The target was an ABM domain-containing protein from Agromyces sp. Soil535.

Target sequence: MGVVMTQPFILVASYPVKPNKLDEIQDRCQSIAALVESNEPQLLAFHFYFDEAGGRLGVIQVHPDAASMERHMEVIAEHLATAWDWLDDEGGEQHWFGTPPDVLTHYAVEHGETVDAFAAHVAGFTRSQASLVG

Starting nanobody, numbered sequentially along the chain: QVQLQESGGGLVQPGGSLRLSCSASGSTFIFNDMGWYRQALGKQRELVANIASDGKTYYIDSVKGRFTISRDNAKNMVYLQMNSLKPEDTAVYFCNAIPRLLKGVILLALYWGQGTQVTVSS

The predicted pose of the binder on its target:
């Protein structure tokens, strides 16, 4: 069967790391990424980056569709709800690209000062690996 | 571990009323958004109503004026008062909740209840 032509949902965010937790970044990010990878086989990319000069954690998530983002939120609830206490609870920034899952439709409207959303896709592509048909 | 539990579903005649409740157990968190969704047999899940922690509400057009969502933040409870029920309201009703997050979308946790059946028939 051919390639599914979907518009991805992409999240780019950054958060200050608590100053007394900087030495925990590597272990925390590795543990979270491993859980996400094992529970979300549809997720196209999930990367943490760190801005050492600014003390900020960056995260990039590339979801093939809105349903992938909803699944990610469920994985957080099931496995990672308390895994984020090393991040500062102020100064987070988020950019959403694409149509979010319906559970977040009101979040973007109600919290527009913390989320900068770009819902209308104009052009682009996502390269995919062909998989063997089993 | 957080669990959401719905109650209050059942069989009711057209024009009747039901009150759904949803409780969060195992949690001391305040939830930012709580809501009700429904899924009729053979259909996709759809939003019914949402309520934010500050009390702001949203309803789909087909239930406006008939359904009222409310919450008790101290108890992490959400309620759906359903009046003037119609056969097309027949569905499994699910509550959901998104906790107050420290850091936005990467930290957004989505909890779903197990669902409660509402059947409107004569």
């Amino acid at each position: 069967m051919g390639v599914v032509m979907t518009q991805p949902f992409i999240l780019v965010a950054s958060y200050p790391v608590k100053p007394n937790k900087l030495d925990e970044i590597q272990d925390r990010c590795q543990s979270i990424a491993a859980l996400v990878e094992s529970n979300e086989p549809q997720l196209l990319a999930f990367h943490f980056y760190f801005d050492e000069a600014g003390g900020r954690l960056g995260v990039i998530q590339v979801h093939p569709d809105a349903a992938s983002m909803e699944r990610h939120m469920e994985v957080i609830a099931e496995h990672l709800a308390t895994a984020w206490d090393w991040l500062d609870d102020e100064g987070g920034e988020q950019h959403w690209f694409g149509t979010p899952p319906d559970v977040l439709t009101h979040y973007a409207v109600e919290h527009g000062e913390t989320v900068d959303a770009f819902a209308a896709h104009v052009a682009g592509f996502t390269r995919s690996q062909a998989s063997l048909v089993g | 571990q957080v669990q959401l539990q719905e109650s209050g579903g059942g069989l009711v005649q057209p024009g009747g009323s039901l009150r759904l409740s949803c409780s969060a157990s195992g949690s001391t968190f305040i939830f930012n958004d709580m809501g009700w969704y429904r899924q009729a047999l053979g259909k996709q899940r759809e939003l019914v109503a949402n309520i934010a922690s500050d009390g702001k509400t949203y309803y789909i057009d087909s239930v406006k004026g008939r359904f009222t969502i409310s919450r008790d933040n101290a108890k992490n409870m959400v309620y759906l008062q359903m009046n003037s029920l119609k056969p097309e309201d027949t569905a499994v009703y699910f509550c959901n909740a998104i906790p107050r997050l420290l850091k936005g979308v990467i930290l957004l946790a989505l909890y779903w209840g197990q669902g409660t059946q509402v059947t409107v028939s004569s």

All structures and binding outcomes here were computed, and none was measured.

## Design 1

The starting binder, the first parent, received p.Ala52Gln in CDR2 and p.Arg100Lys in CDR3. Ala52 had only grazed target Glu110, and Arg100 had no lasting contact. Against the parent, the pair was predicted to make a better binder, and both substitutions were kept. Gln52 packed against target Glu110, while Lys100 brushed target His111. Glutamine's longer reach may have helped, but neither substitution was tested alone.

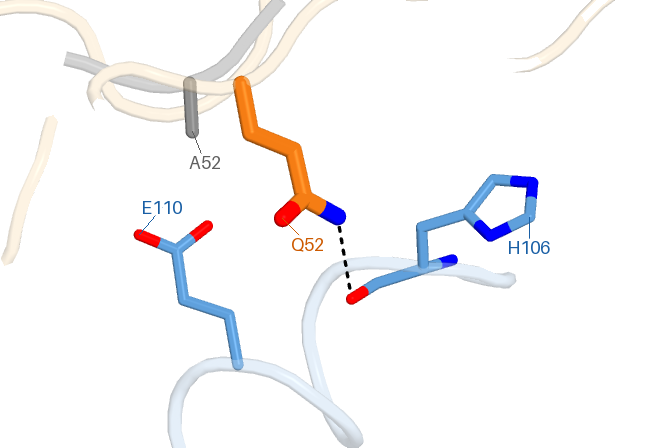
p.Ala52Gln near target His106 and Glu110, with the old side chain gray, the new one orange and target residues blue. Here and below, any dashes link polar atoms that lie close in one sampled model; only those that persist from model to model count as bonds in the text.

## Design 2

The substitutions p.Asn50Asp (CDR2) and p.Leu102Lys (CDR3) replaced residues lightly touching target His106 and Asp89, respectively. With both in the binder, predicted affinity fell, and the parent stayed. Asp50 hydrogen-bonded to target His106 and Lys102 lay against target Asp89. However, the binder shifted and lost packing at target Glu110 and Met73, which may have outweighed those gains.

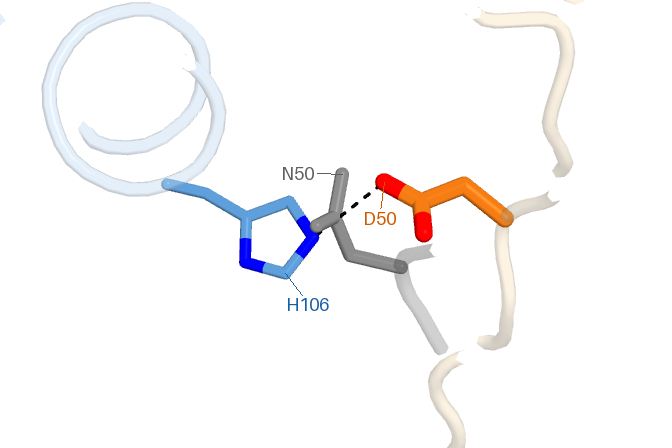
p.Asn50Asp beside target His106.

## Design 3

This design combined p.Tyr58Ser (CDR2) with p.Ala109Val (CDR3). Tyr58 had rested on target His106, and Ala109 on the target's helical Ile76 and Ala77. Compared with the parent, the pair was predicted to reduce affinity sharply and was dropped. In a shifted pose, Ser58 hydrogen-bonded to target Glu110, and Val109 retained only Ala77. Losing the aromatic ring, crowding the helix, or both could have been responsible.

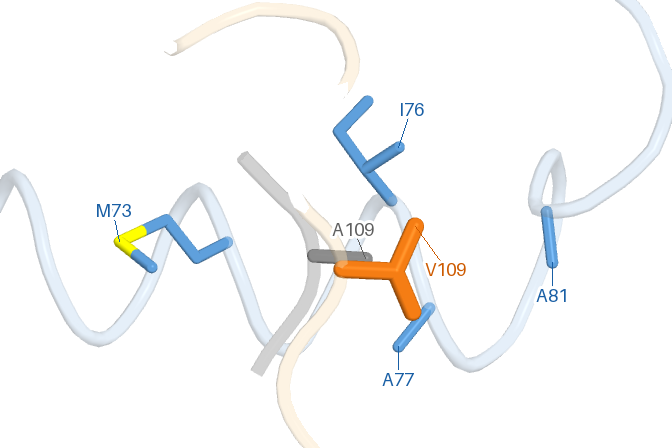
p.Ala109Val with target Met73, Ile76, Ala77 and Ala81.

## Design 4

Next came p.Ser53Phe (CDR2) and p.Leu107Arg (CDR3). Ser53 had hydrogen-bonded to target Glu110, and Leu107 had packed against target Ile76 and Trp84. Modelled binding strength seemed far lower than for the parent, which was retained. Neither new residue found a stable partner. Phenylalanine lacks serine's hydroxyl, and charged arginine probably suited the hydrophobic patch poorly.

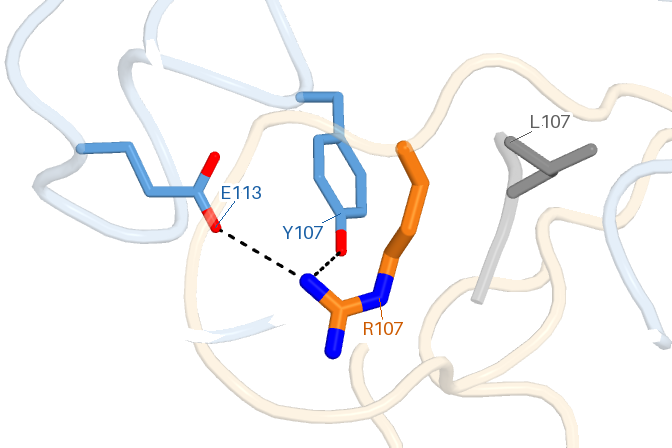
p.Leu107Arg with target Tyr107 and Glu113, the old binder overlaid on the new pose.

## Design 5

In CDR1, p.Asn32Asp changed a residue that had touched target Tyr107 and His111 and hydrogen-bonded to Glu110. Afterward, the binder was predicted to hold the target more tightly, and it became the parent. Asp32 packed against and hydrogen-bonded to target Tyr107, while binder Trp112 gained a hydrogen bond to target Glu70. The carboxylate plausibly made a better acceptor for the tyrosine hydroxyl.

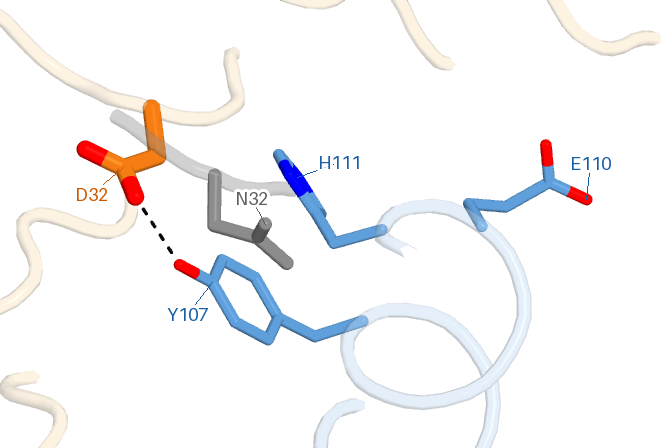
p.Asn32Asp with target Tyr107, Glu110 and His111.

## Design 6

CDR3 received p.Leu102Ser and p.Tyr111Phe. Leu102 had contacted target Tyr15 and Leu87, while Tyr111 had rested on target Ala77 and hydrogen-bonded to its backbone. The pair was predicted to leave a much poorer binder than the parent and was discarded. Ser102 only grazed target Asp89, and Phe111 kept the packing without the hydrogen bond. Either lost interaction could have mattered.

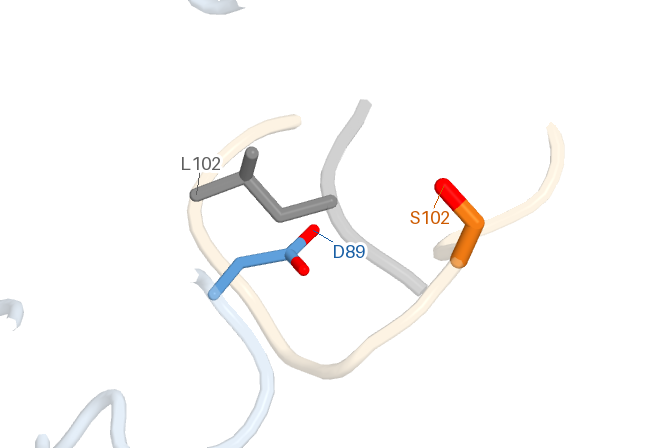
p.Leu102Ser near target Asp89, the old binder overlaid on the new pose.

## Design 7

In CDR3, p.Ile106Pro replaced a residue lying against target Gln94, Trp96, Tyr107 and Glu113, with a backbone hydrogen bond to Gln94. It was predicted to roughly preserve affinity, and the parent stayed. Pro106 packed only against target Tyr107 but kept the hydrogen bond, and binder Val105 picked up target Thr114. The backbone interaction may have mattered more than side-chain bulk.

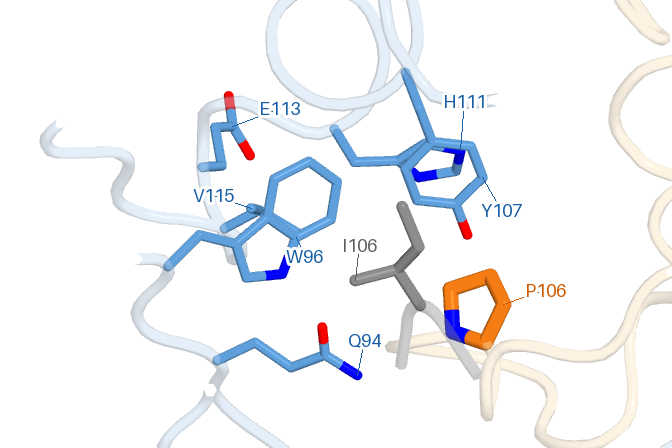
p.Ile106Pro among target Gln94, Trp96, Tyr107 and Glu113.

## Design 8

Here p.Gln52Arg accompanied p.Ala109Lys. Gln52 had hydrogen-bonded to the backbone of target Glu110 and touched His111, while Ala109 had sat against target Ile76 and Ala77. Computed binding strength seemed far lower than for the parent, and neither substitution was kept. The binder could not be placed reliably, so its contacts offered no explanation. A long, charged lysine might have fitted poorly against the helix.

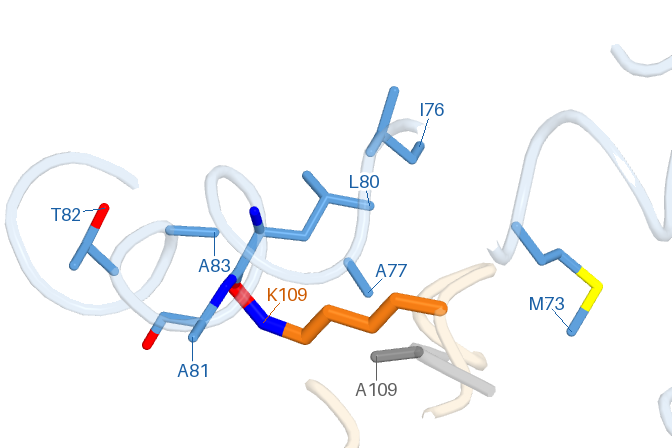
p.Ala109Lys with target Met73, Ile76, Ala77, Leu80 and Ala81.

## Design 9

The CDR3 substitution p.Leu101Ile altered a side chain resting on target Ala81 and Trp84. The binder was expected to hold on about as tightly as the parent, which remained in place. Ile101 kept both contacts, suggesting that this patch accepted either hydrophobic shape.

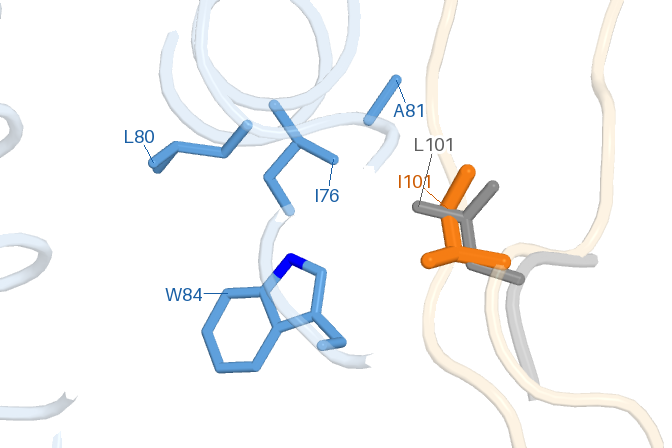
p.Leu101Ile with target Ile76, Leu80, Ala81 and Trp84.

## Design 10

This design paired p.Pro99Lys with p.Ile106Pro in CDR3. Pro99 had no persistent contact, whereas Ile106 had touched target Gln94, Trp96, Tyr107 and Glu113. Against the parent, the pair was predicted to give a better binder, and both were carried forward. Lys99 also lacked a steady partner. Pro106 kept the backbone hydrogen bond to target Gln94 and packed against Gln94, Glu113 and Val115. Since p.Ile106Pro alone had been neutral, the gain apparently needed Lys99, perhaps through a change in loop shape.

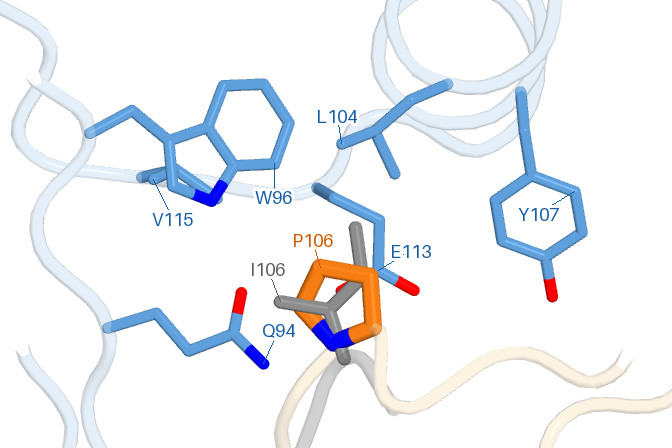
p.Ile106Pro with target Gln94, Trp96, Glu113 and Val115.

## Design 11

The substitution p.Leu102Gly removed a side chain that had leaned on target Tyr15. With glycine in place, predicted affinity fell, so leucine stayed. Gly102 merely brushed target Trp84 and Asp89, and binder Lys103 and Gly104 lost their backbone pairing with Asp89. Leucine probably anchored this stretch of loop, consistent with the earlier designs carrying lysine or serine here.

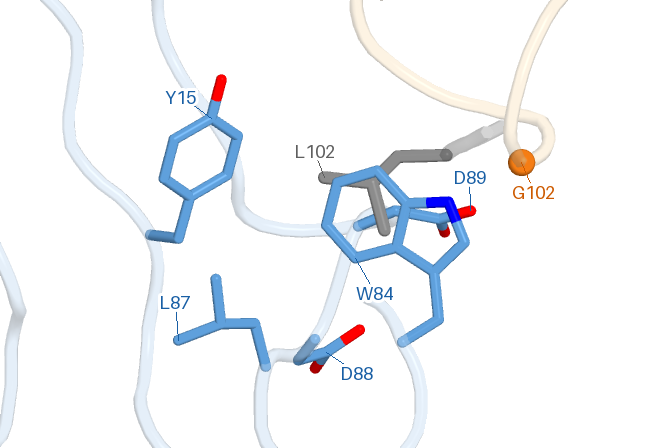
p.Leu102Gly with target Tyr15, Trp84, Leu87 and Asp89.

## Design 12

On its own, p.Gln52Arg replaced the glutamine that had engaged target His111 and the Glu110 backbone. It was predicted to leave affinity about the same and was not adopted. Arg52 reproduced both contacts, suggesting that either long hydrogen-bond donor could serve. This pointed to Lys109 as the likelier problem in design 8, although the parent had since changed.

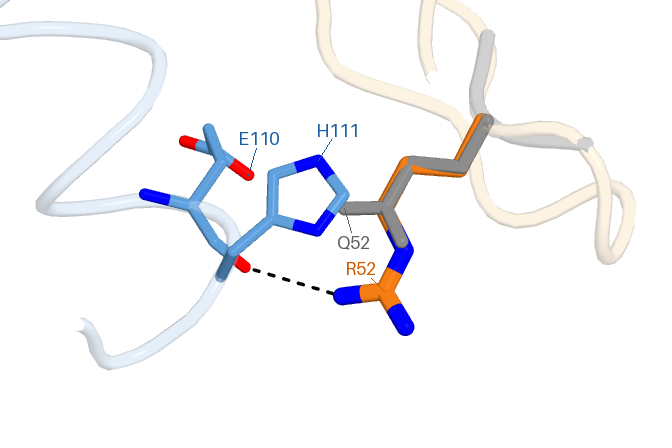
p.Gln52Arg beside target Glu110 and His111.

## Design 13

With p.Ala109Glu, an acidic side chain replaced the methyl group facing target Ile76 and Ala77. Modelled binding strength seemed lower than for the parent, and alanine was retained. Glu109 contacted target Ala77, Leu80 and Ala81 but not Ile76, and binder Lys103 and Gly104 lost backbone hydrogen bonds to target Asp89. This nonpolar site probably could not take a larger, charged residue without disturbing the loop.

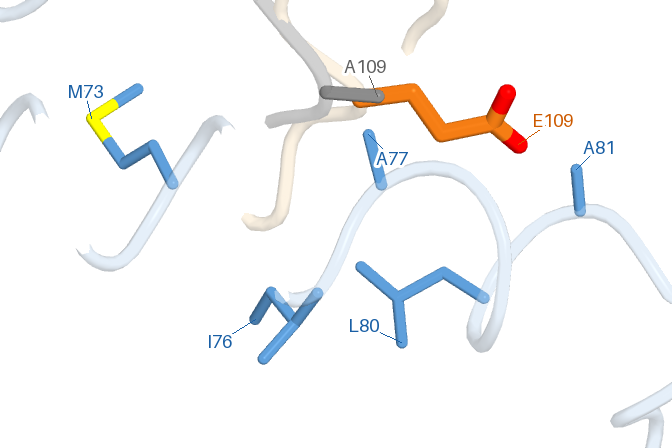
p.Ala109Glu with target Ile76, Ala77, Leu80 and Ala81.

## Design 14

In CDR2, p.Lys56Tyr changed a residue in only glancing contact with target Glu110. The binder was predicted to grip about as tightly as the parent, which was kept. Tyr56 made similarly faint contact, so the position was probably too peripheral to matter much.

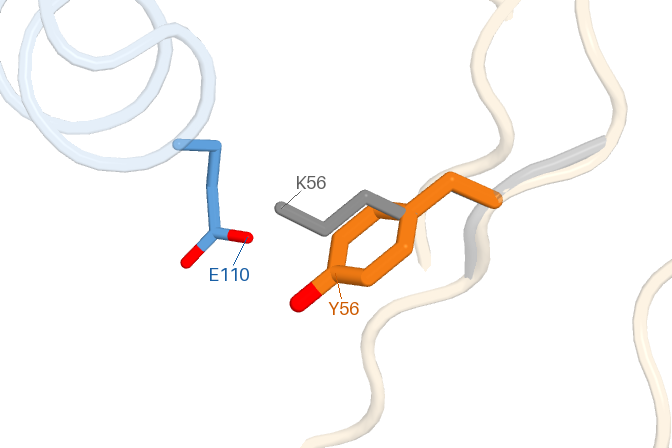
p.Lys56Tyr near target Glu110.

## Design 15

CDR3 received p.Ile98Tyr and p.Ala109Pro. Ile98 had packed against target Tyr107, and Ala109 against target Ile76 and Ala77. The pair was predicted to make a poorer binder than the parent and was set aside. Both positions kept their partners, and Tyr98 added packing against target Val103 and a hydrogen bond to its backbone. However, binder Lys100, Leu101 and Lys103 lost contacts, suggesting that tyrosine's bulk or proline's rigidity had displaced the loop.

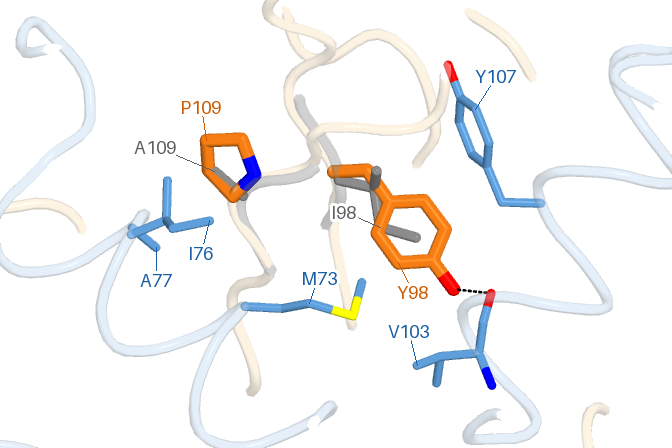
p.Ala109Pro and p.Ile98Tyr with target Ile76, Ala77, Val103 and Tyr107.

## The resulting binder

Design 10 was the best overall and was predicted to bind far better than the starting nanobody. It carried p.Asn32Asp, p.Ala52Gln, p.Pro99Lys, p.Arg100Lys and p.Ile106Pro.

Final sequence: QVQLQESGGGLVQPGGSLRLSCSASGSTFIFDDMGWYRQALGKQRELVANIQSDGKTYYIDSVKGRFTISRDNAKNMVYLQMNSLKPEDTAVYFCNAIKKLLKGVPLLALYWGQGTQVTVSS

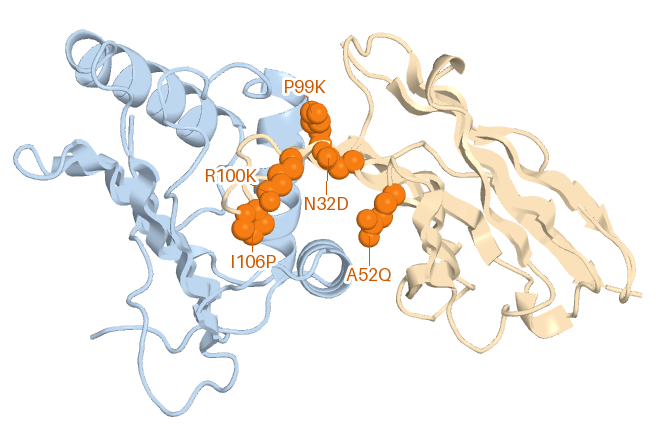
The final complex, with the target pale blue, the binder pale orange and substituted side chains as orange spheres.

## What the target wanted

The predictions favored a largely hydrophobic CDR3. Binder Leu101 and Leu107 covered target Trp84, Leu102 and Val105 met target Tyr15, and Leu108 through Tyr111 lay along the target helix bearing Met73 and Ala77. Backbone hydrogen bonds tied this loop to target Met73, Asp89 and Gln94. In the framework, Tyr37 and Trp112 packed against target Val103, and Arg45 formed salt bridges with target Glu70 and Asp102.

Near target Tyr107, Glu110 and His111, the predictions favored polar binder residues, with aspartate at 32 and either glutamine or arginine at 52. They also favored Lys99 together with Pro106, and tolerated Ile101 and Tyr56. They argued against stripping the leucine side chain from binder position 102 or putting glutamate in place of the small Ala109. On the evidence of paired substitutions only, they also disfavored other larger residues at 109, polar residues at 102 and arginine at 107.